User: Which surface of the Staphylococcaceae protein-export chaperone SecB does this nanobody cover?

Target: MAGLKLKNFIVDKMLFKGNPNYIPEEDGIEMDPHISVEISKKDQSAVVKIDVEMNYDLENPVYLVEVAIVGVFEYNPEEGEGVTFDELLSSNAIAILYPYVRTIISDLTARSHTYPHFTLPIINVVKMLREEDGIRFVD

Starting binder: EVQLVESGGGLVQPGRSLTLSCAASGSSNWKARMGWYRQAPGKQRELVAAIRRKRIKYADSVKGRFTISRDNAKNSIYLQMNSLRPEDTALYYCARLDHSKGGSTYWGQGTQVTVSS

Predicted structure:
């Protein structure tokens, strides 16, 4: 047992909005996903929220996508083996939730019929978020 | 309610520098894109510089001369404008794009920058 347990998760937001003014370009279709994480702790429980906002920073977006998922985690310090709750929340918890976000975005974009299916990359998402300062512990 | 207040504009000679500041009040959004836009008389508003966490974008016309920075603790952004030219004359607006609230954009009232001898 890794000391961290996912108790439940909720899809807080799923939004797909096509852009009727989109102008197709010869260079292909630009995708610009932004991922951020907020973590709220209380005692040995925590809520981890992953937000993805796609294409809102683009001048000519093919479509806009928002997905937010909220996971509820519990910590057992006797099973943590020297790893703190904070360390697990900012690493393992995100890695546990990320595949669900990937699946939802893939499903939402696949249903557009007109524009490309998009799947978030299989990457070390925790490393990317740390490099972009994308994780916040919040009250 | 989010309010953006710009400051630091003025009249300067070509080749000189100015620093613009934008302070945000109300709810903060550390995930939001913030930036500077400008509008010269008779022209459309154009992006000057934007920052979203560690990602920065500049208009080609200001690259190498202007620098945007953000202080999350003060809920503020800044624009350091060096080597100012007469064509930089414009009303400069601070903006915050808040995607989590349905893509709302908040605008300041603007601060005038005039580059003239």
């Amino acid at each position: 047992m890794a000391g961290l347990k996912l108790k439940n998760f909720i899809v807080d937001k799923m939004l797909f909005k096509g852009n009727p003014n989109y102008i197709p370009e010869e260079d292909g279709i630009e995708m610009d996903p932004h991922i951020s994480v907020e973590i709220s702790k209380k005692d040995q429980s925590a809520v981890v929220k992953i937000d993805v906002e796609m294409n809102y920073d683009l001048e000519n977006p093919v479509y806009l996508v928002e997905v937010a998922i909220v996971g509820v985690f519990e910590y057992n310090p006797e099973e943590g083996e020297g790893v703190t709750f904070d360390e697990l929340l900012s690493s393992n918890a995100i890695a546990i939730l990320y595949p669900y976000v990937r699946t939802i975005i893939s499903d939402l974009t696949a249903r557009s019929h007109t524009y490309p299916h998009f799947t978030l990359p299989i990457i070390n998402v925790v490393k990317m978020l740390r490099e972009e300062d994308g994780i916040r512990f919040v009250d | 309610e989010v309010q953006l207040v710009e400051s630091g504009g003025g009249l300067v000679q070509p080749g000189r520098s100015l620093t613009l500041s934008c302070a945000a009040s109300g709810s903060s959004n550390w995930k939001a894109r913030m930036g500077w836009y400008r509008q010269a008389p008779g022209k459309q508003r154009e992006l000057v510089a934007a920052i979203r966490r560690k990602r920065i974008k500049y208009a080609d016309s200001v690259k190498g001369r202007f620098t945007i920075s953000r202080d999350n603790a003060k809920n503020s952004i800044y624009l350091q404008m060096n080597s100012l030219r007469p064509e930089d004359t414009a009303l400069y607006y601070c903006a915050r794009l808040d995607h989590s609230k349905g893509g709302s954009t908040y605008w300041g009232q603007g601060t005038q920058v005039t580059v003239s001898s």

Expert: It covers an acidic patch of strands and loops, plus the end of a helix. Numbering runs sequentially along each chain, with no antibody scheme. All structures and binding changes here are computed rather than measured.

In the binder's CDR1, Trp30 lies against target Ser36, Glu38 and Gly134 through Arg136, while Lys31 and Arg33 form salt bridges with target Asp51 and Asp57, respectively. In CDR2, Arg52 pairs with target Glu53 and Asp57, Arg53 with Glu132, and Arg55 with Asp32 and Glu132. In CDR3, His99 and the backbone of Ser100 hydrogen-bond to target Glu53.

User: Does the Arg33Phe/Lys101Gly variant bind better or worse than the start?

Expert: Worse; predicted binding drops. Phenylalanine cannot keep binder Arg33's salt bridge to target Asp57 or its hydrogen bond to that backbone, while binder Lys101 has no stable contact to lose. The variant has no reliable placement, so its new contacts are unknown. The start remains the working design.

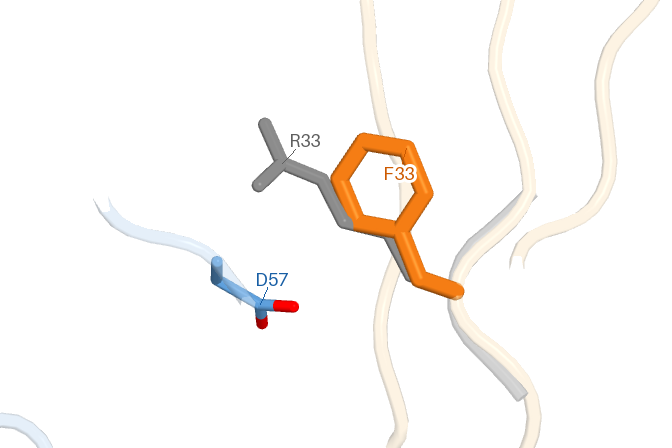
Arg33Phe is overlaid on the starting pose near target Asp57, with the old side chain gray, the new one orange and the target blue. Throughout, dashed lines are the polar contacts of just the one model drawn; the discussion ignores those that don't recur across predictions.

User: Does Lys31Asn/Lys54Met/Arg55Gln make the binder stickier?

Expert: No, it is predicted to be less sticky. The swaps remove positive charge, including the partners of target Asp51, Asp32 and Glu132. Neutral side chains probably attract this acidic surface less, though no dependable structure confirms that.

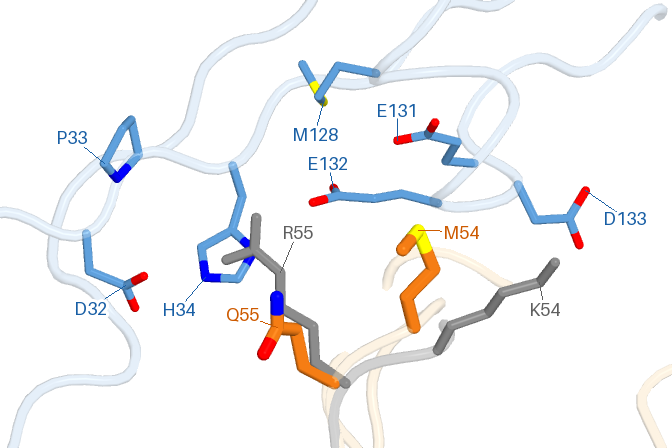
Arg55Gln and Lys54Met are overlaid on the starting pose near target Asp32, Glu132 and Asp133.

User: What happens to affinity with Arg33Phe/His99Phe?

Expert: Predicted affinity falls, and the binder's position becomes uncertain. The old side chains hydrogen-bond to target Asp57 and Glu53. Phenyl rings can pack but cannot make those bonds, which may be costly in this setting.

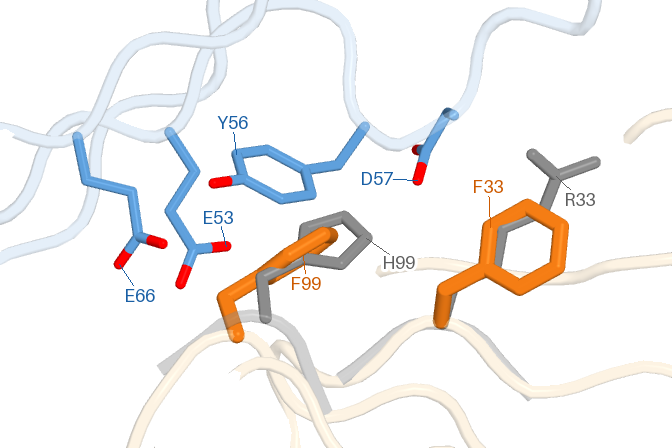
His99Phe and Arg33Phe are superimposed on the starting pose beside target Glu53, Tyr56 and Asp57.

User: Does Trp30Gln/Arg33Lys/Arg52Tyr reduce affinity?

Expert: Yes, computed affinity seems to decrease. The binder gives up Trp30's broad ring against the target strands and Arg52's salt bridges to target Glu53 and Asp57. Either loss could matter, as could shortening binder residue 33, but no clear pose emerges.

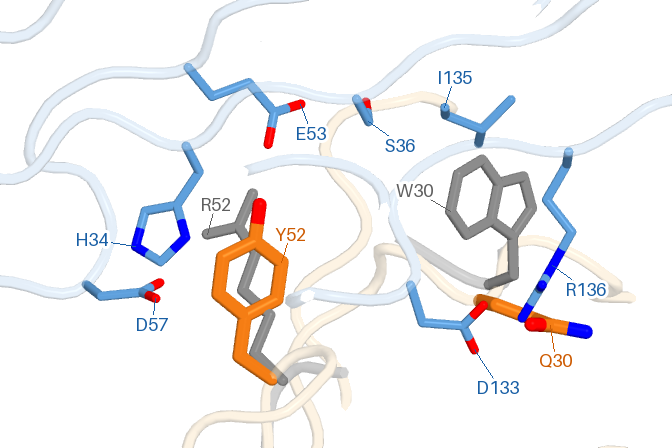
Trp30Gln and Arg52Tyr are laid onto the starting pose near target Ser36, Glu53 and Arg136.

User: I'm considering ordering His99Phe/Lys101Gly. Is it better or worse than the working design?

Expert: Worse; binding is expected to drop. Binder His99 loses its ability to hydrogen-bond to target Glu53, and glycine removes a charge and may loosen CDR3. Without a trustworthy pose, these explanations remain inferences.

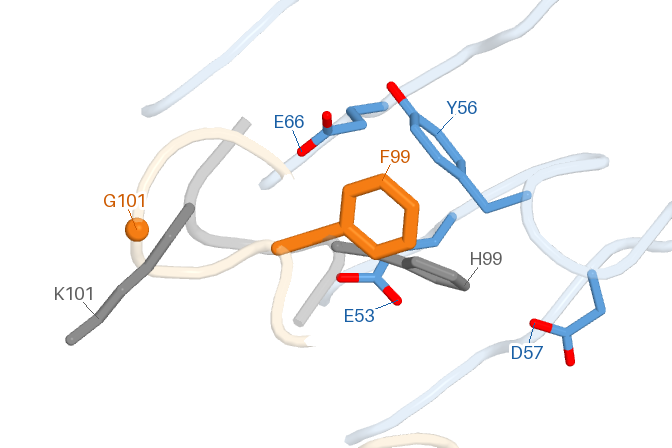
His99Phe and Lys101Gly are overlaid on the starting pose near target Glu53, Tyr56 and Glu66.

User: Is Arg33Tyr/Arg52His/Lys54Arg any stickier?

Expert: No, it is modelled as less sticky, with no settled placement. Both binder arginines that pair with target Asp57 become largely neutral rings. Keeping a positive charge at binder position 54, beside target Glu132 and Asp133, apparently does not compensate.

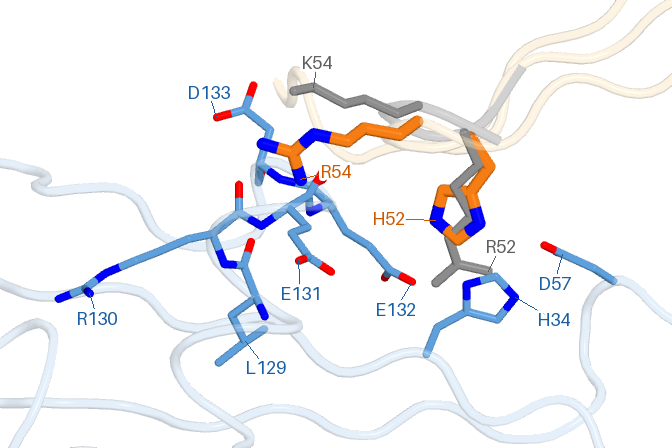
Arg52His and Lys54Arg are set on the starting pose near target His34, Asp57 and Asp133.

User: How does affinity respond to Arg53Phe/His99Lys/Ser100Lys?

Expert: It falls in the prediction. The swaps remove binder Arg53, which bonds to target Glu132 and the Ile35 backbone, and alter both CDR3 partners of target Glu53. The new contacts are unclear, but extra positive charge alone seems insufficient.

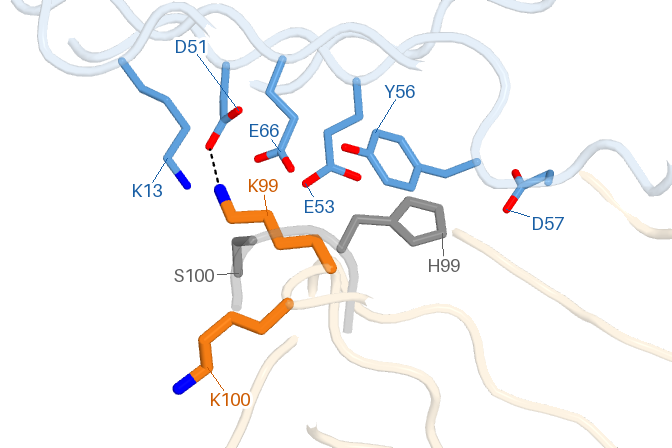
His99Lys and Ser100Lys appear with target Lys13, Glu53 and Glu66.

User: Does Trp30Tyr/His99Met lower affinity?

Expert: Yes, modelled affinity seems to decrease. Tyrosine is smaller than binder Trp30 and may not reproduce its packing or its hydrogen bond to target Glu38. Methionine cannot replace the histidine's bond to target Glu53. Where either new side chain sits is uncertain.

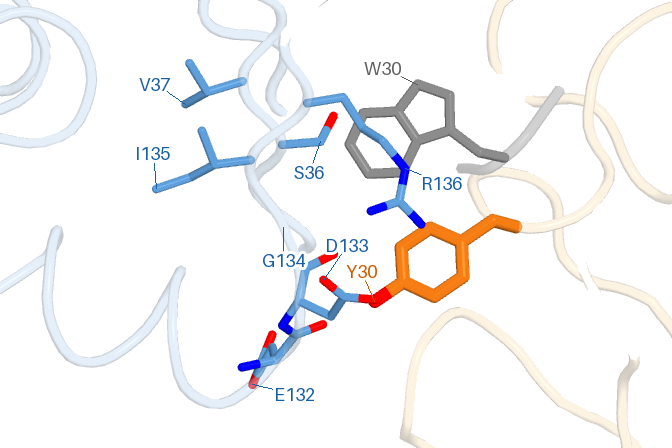
Trp30Tyr is superimposed on the starting pose beside target Ser36, Gly134 and Arg136.

User: Would Arg52Leu/His99Phe/Ser100Asn bind better or worse?

Expert: Worse; computed binding drops, and no convincing pose forms. All the replaced residues engage target Glu53. Binder Ser100 does so through its backbone, which asparagine retains, but leucine and phenylalanine offer a carboxylate no polar partner.

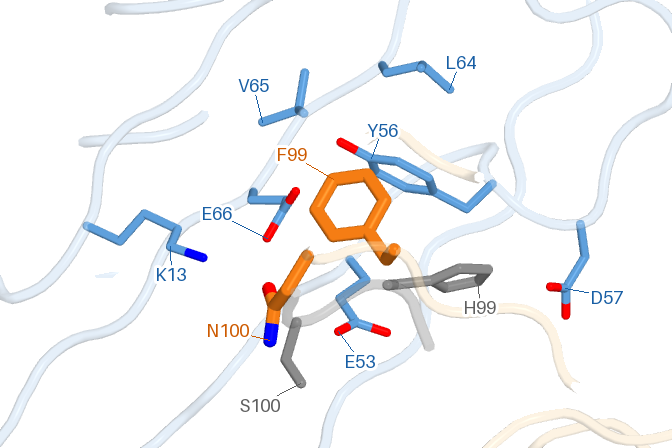
His99Phe and Ser100Asn are laid onto the starting pose near target Lys13, Glu53 and Tyr56.

User: Does Arg52Lys/Arg55Thr make it stickier?

Expert: No, it is expected to be less sticky. Threonine cannot make binder Arg55's salt bridges to target Asp32 and Glu132. Lysine keeps the charge at binder position 52 but lacks arginine's flat, forked tip, which may suit target His34 and the nearby acids. The new arrangement is unresolved.

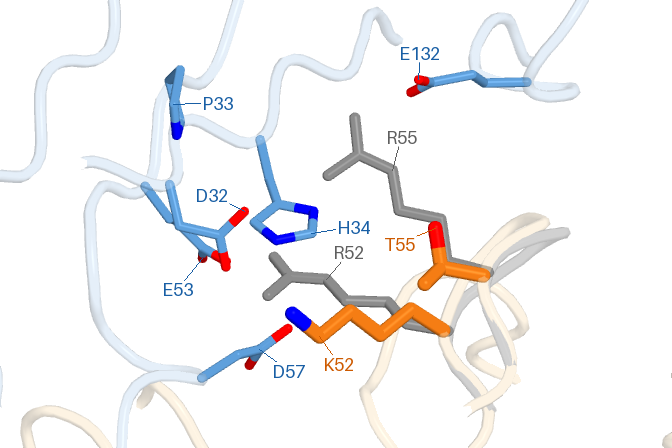
Arg52Lys and Arg55Thr are overlaid on the starting pose around target Asp32, His34 and Glu53.

User: What does Arg52Leu/Arg53Leu/Arg55Ser do to affinity?

Expert: Predicted affinity falls. CDR2 loses the arginines that pair with target Asp32, Glu53, Asp57 and Glu132. Removing so much complementary charge plausibly explains why the binder finds no definite seat.

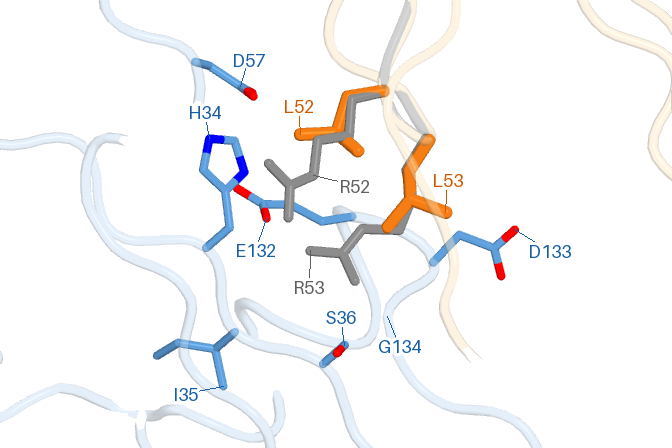
Arg53Leu and Arg52Leu are set on the starting pose near target His34, Asp57 and Glu132.

User: Does Arg33Phe/Arg53Leu reduce affinity?

Expert: No, predicted affinity seems to increase, and this becomes the working design. Binder Phe33 rests against target Asp57 in place of the salt bridge. Binder Leu53 gives up arginine's bonds and only grazes target His34 and Glu132 through Gly134. Meanwhile, binder Lys31 shifts from packing against target Ser36 to hydrogen-bonding with it.

These contacts do not readily explain the gain. Both swaps also occur in losing variants, so their company appears to matter.

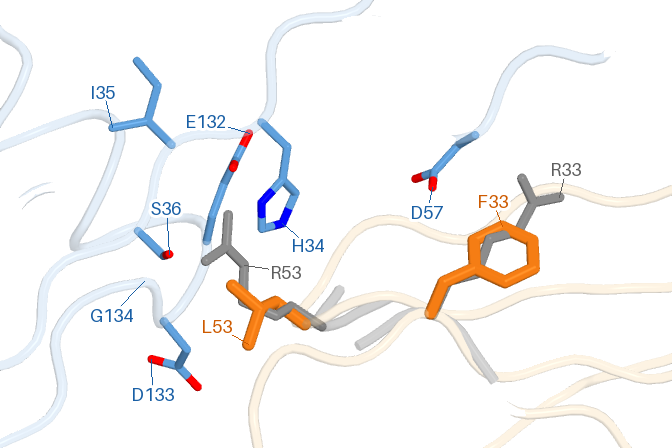
Arg53Leu and Arg33Phe appear with target His34, Asp57 and Glu132.

User: Is Leu97Lys/His99Phe/Lys101Gly better or worse than that working design?

Expert: Better; predicted binding improves, and all three swaps carry forward. Binder Leu97 has no lasting contact, whereas Lys97 forms a salt bridge with target Glu59, which also gains packing and a hydrogen bond from binder framework Tyr37. Binder His99, by now hydrogen-bonded to target Asp57 and the Tyr56 backbone, gives way to a ring lying against target Glu53 and Tyr56. Binder Gly101 skims target Lys13 and Glu66. Target Glu53 gains a salt bridge from binder Lys31 and loses its bond to binder Ser100.

Since His99Phe/Lys101Gly loses on the starting design, Lys97 is a plausible contributor, but the background differs too.

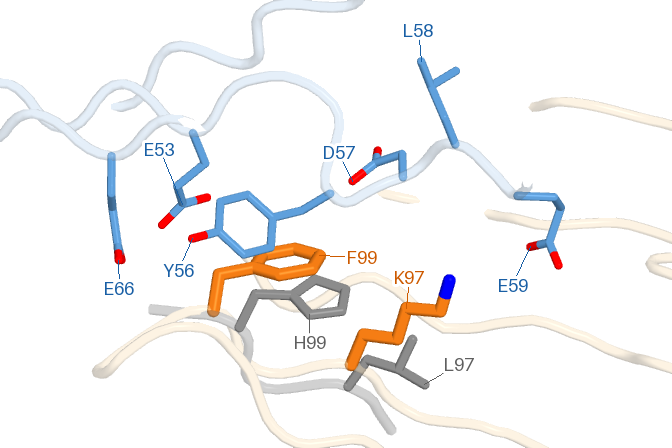
His99Phe and Leu97Lys are shown beside target Glu53, Tyr56 and Glu59.

User: Does Arg52Gly/Phe99Tyr/Ser100Gly make the binder stickier?

Expert: No, it is predicted to be far less sticky, with no reliable pose. Glycine erases binder Arg52's packing against target His34 and its salt bridges to Glu53 and Asp57. That is a likely cause, although the added hydroxyl at binder position 99 or a floppier CDR3 could contribute.

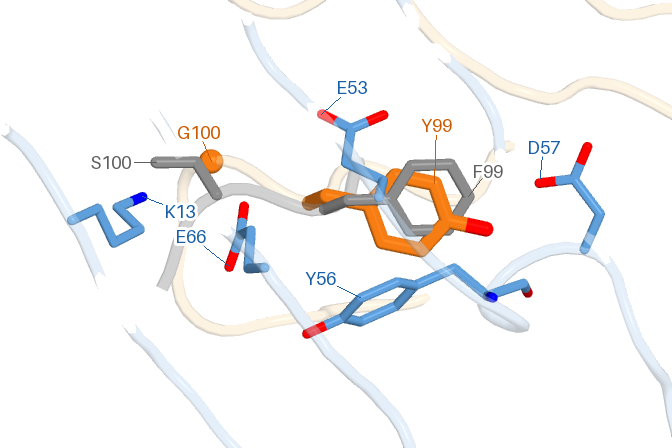
Phe99Tyr and Ser100Gly are overlaid on the working design's pose near target Lys13, Glu53 and Tyr56.

User: What happens to affinity with Arg55Lys/Phe99Arg/Gly101Leu?

Expert: Computed affinity holds about steady, so the working design stays. Binder Lys55 keeps the contacts with target His34 and the Pro33 backbone and still touches Glu132, but the salt bridges to Asp32 and Glu132 disappear. Binder Arg99 lies against target Glu53 and Tyr56 as phenylalanine does, and Leu101 just brushes target Leu15. Binder Lys31 loses its bridge to target Glu53. The preserved packing may cushion these losses.

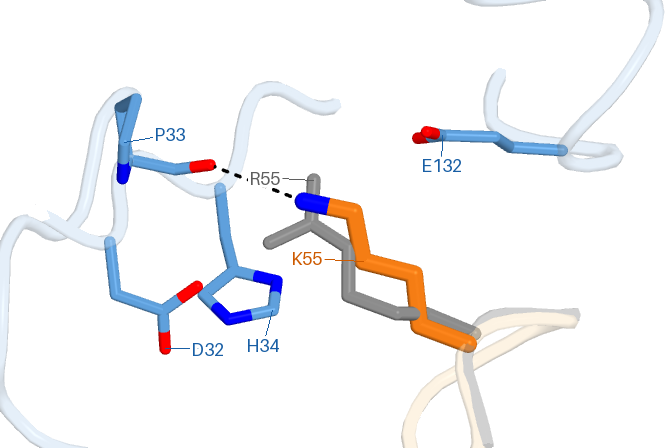
Arg55Lys is shown with target Asp32, Pro33, His34 and Glu132.

User: Does Phe33Tyr/Arg52Gly/Lys57Gln reduce affinity?

Expert: Yes, modelled affinity seems to decrease sharply. Binder Arg52's bridges go again, along with the one from binder Lys57 to target Asp32. A hydroxyl on the ring facing target Asp57 presumably cannot make up for them, though the variant cannot be placed with confidence.

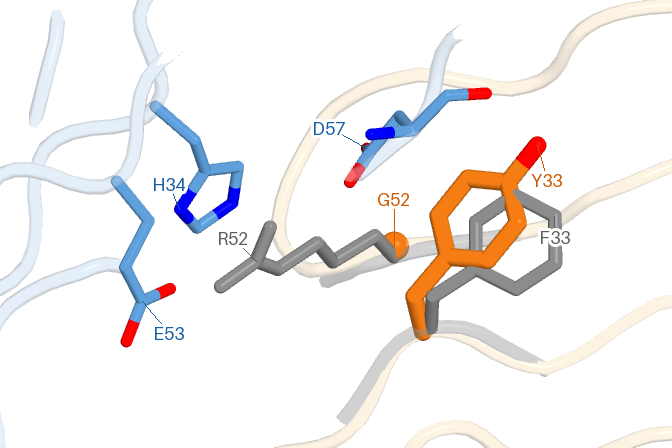
Phe33Tyr and Arg52Gly are laid onto the working design's pose near target His34, Glu53 and Asp57.

User: If I order Phe33Asp/Lys57Val/Phe99Ala, should I expect better or worse binding?

Expert: Far worse; predicted binding drops steeply, leaving no clear pose. Aspartate at binder position 33 probably repels target Asp57, valine cannot pair with target Asp32, and alanine removes the ring that covers target Glu53 and Tyr56.

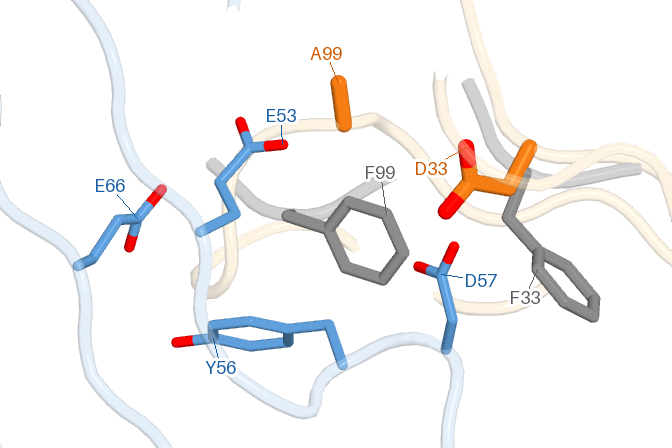
Phe99Ala and Phe33Asp are set on the working design's pose near target Glu53, Tyr56 and Asp57.

User: Does Ser28Ile/Gly103Thr/Ser104Thr make it stickier?

Expert: Yes, it is predicted to be much stickier and becomes the working design. Binder positions 28 and 104 have no persistent target contact before or after, and position 103 only grazes target Tyr56 either way. The backbone of binder Gly101 gains a hydrogen bond to target Glu66. The contacts hardly explain so large a gain; the beta-branched side chains may steady the loops.

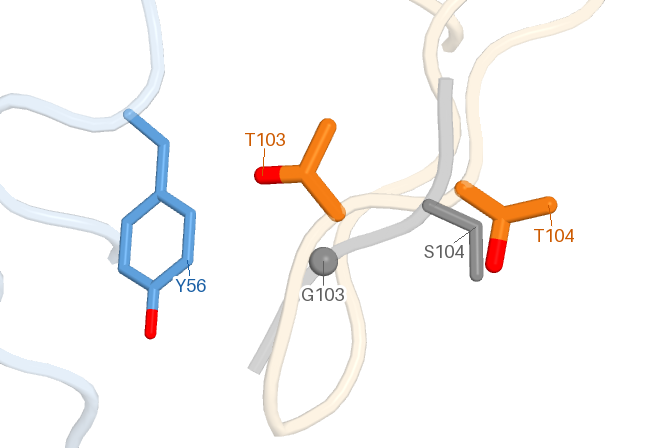
Gly103Thr and Ser104Thr appear with target Tyr56.

User: Which design comes out best overall, and what does this target want from a binder?

Expert: The best combines Arg33Phe/Arg53Leu, Leu97Lys/His99Phe/Lys101Gly and Ser28Ile/Gly103Thr/Ser104Thr. It is predicted to bind far better than the start, with a confidently modelled interface.

Final binder: EVQLVESGGGLVQPGRSLTLSCAASGSINWKAFMGWYRQAPGKQRELVAAIRLKRIKYADSVKGRFTISRDNAKNSIYLQMNSLRPEDTALYYCARKDFSGGTTTYWGQGTQVTVSS

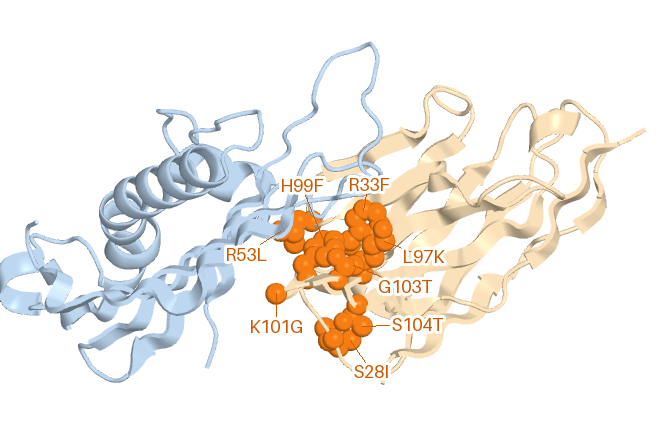
The final complex shows the target in pale blue and the binder in pale orange, with side chains that differ from the start as orange spheres.

The predictions favor positive side chains placed where they reach the target's acids. Binder Arg52 pairs with target Glu53 and Asp57, Lys31 with Asp51 and Glu53, Arg55 with Asp32 and Glu132, Lys57 now with Glu30, and Lys97 with Glu59. The binder's framework Tyr37 and Leu47 also rest against that last glutamate.

They also favor broad side chains for packing: binder Trp30 over target Ser36, Glu38 and Arg136, Phe33 against target Asp57, and Phe99 against target Glu53 and Tyr56. Lys55 and Arg99 are tolerated in one combined variant. In the binder's CDR3, small Ser100 and Gly101 hydrogen-bond to target Lys13 and Glu66, while Ile28, Thr103 and Thr104 help as a group despite little direct contact.

The predictions argue against stripping several charges from CDR2, placing an acid opposite target Asp57, or replacing binder Trp30 or Arg52. Every variant that changes either of those two residues loses, although always alongside other swaps, so the evidence applies to combinations more firmly than to any single position.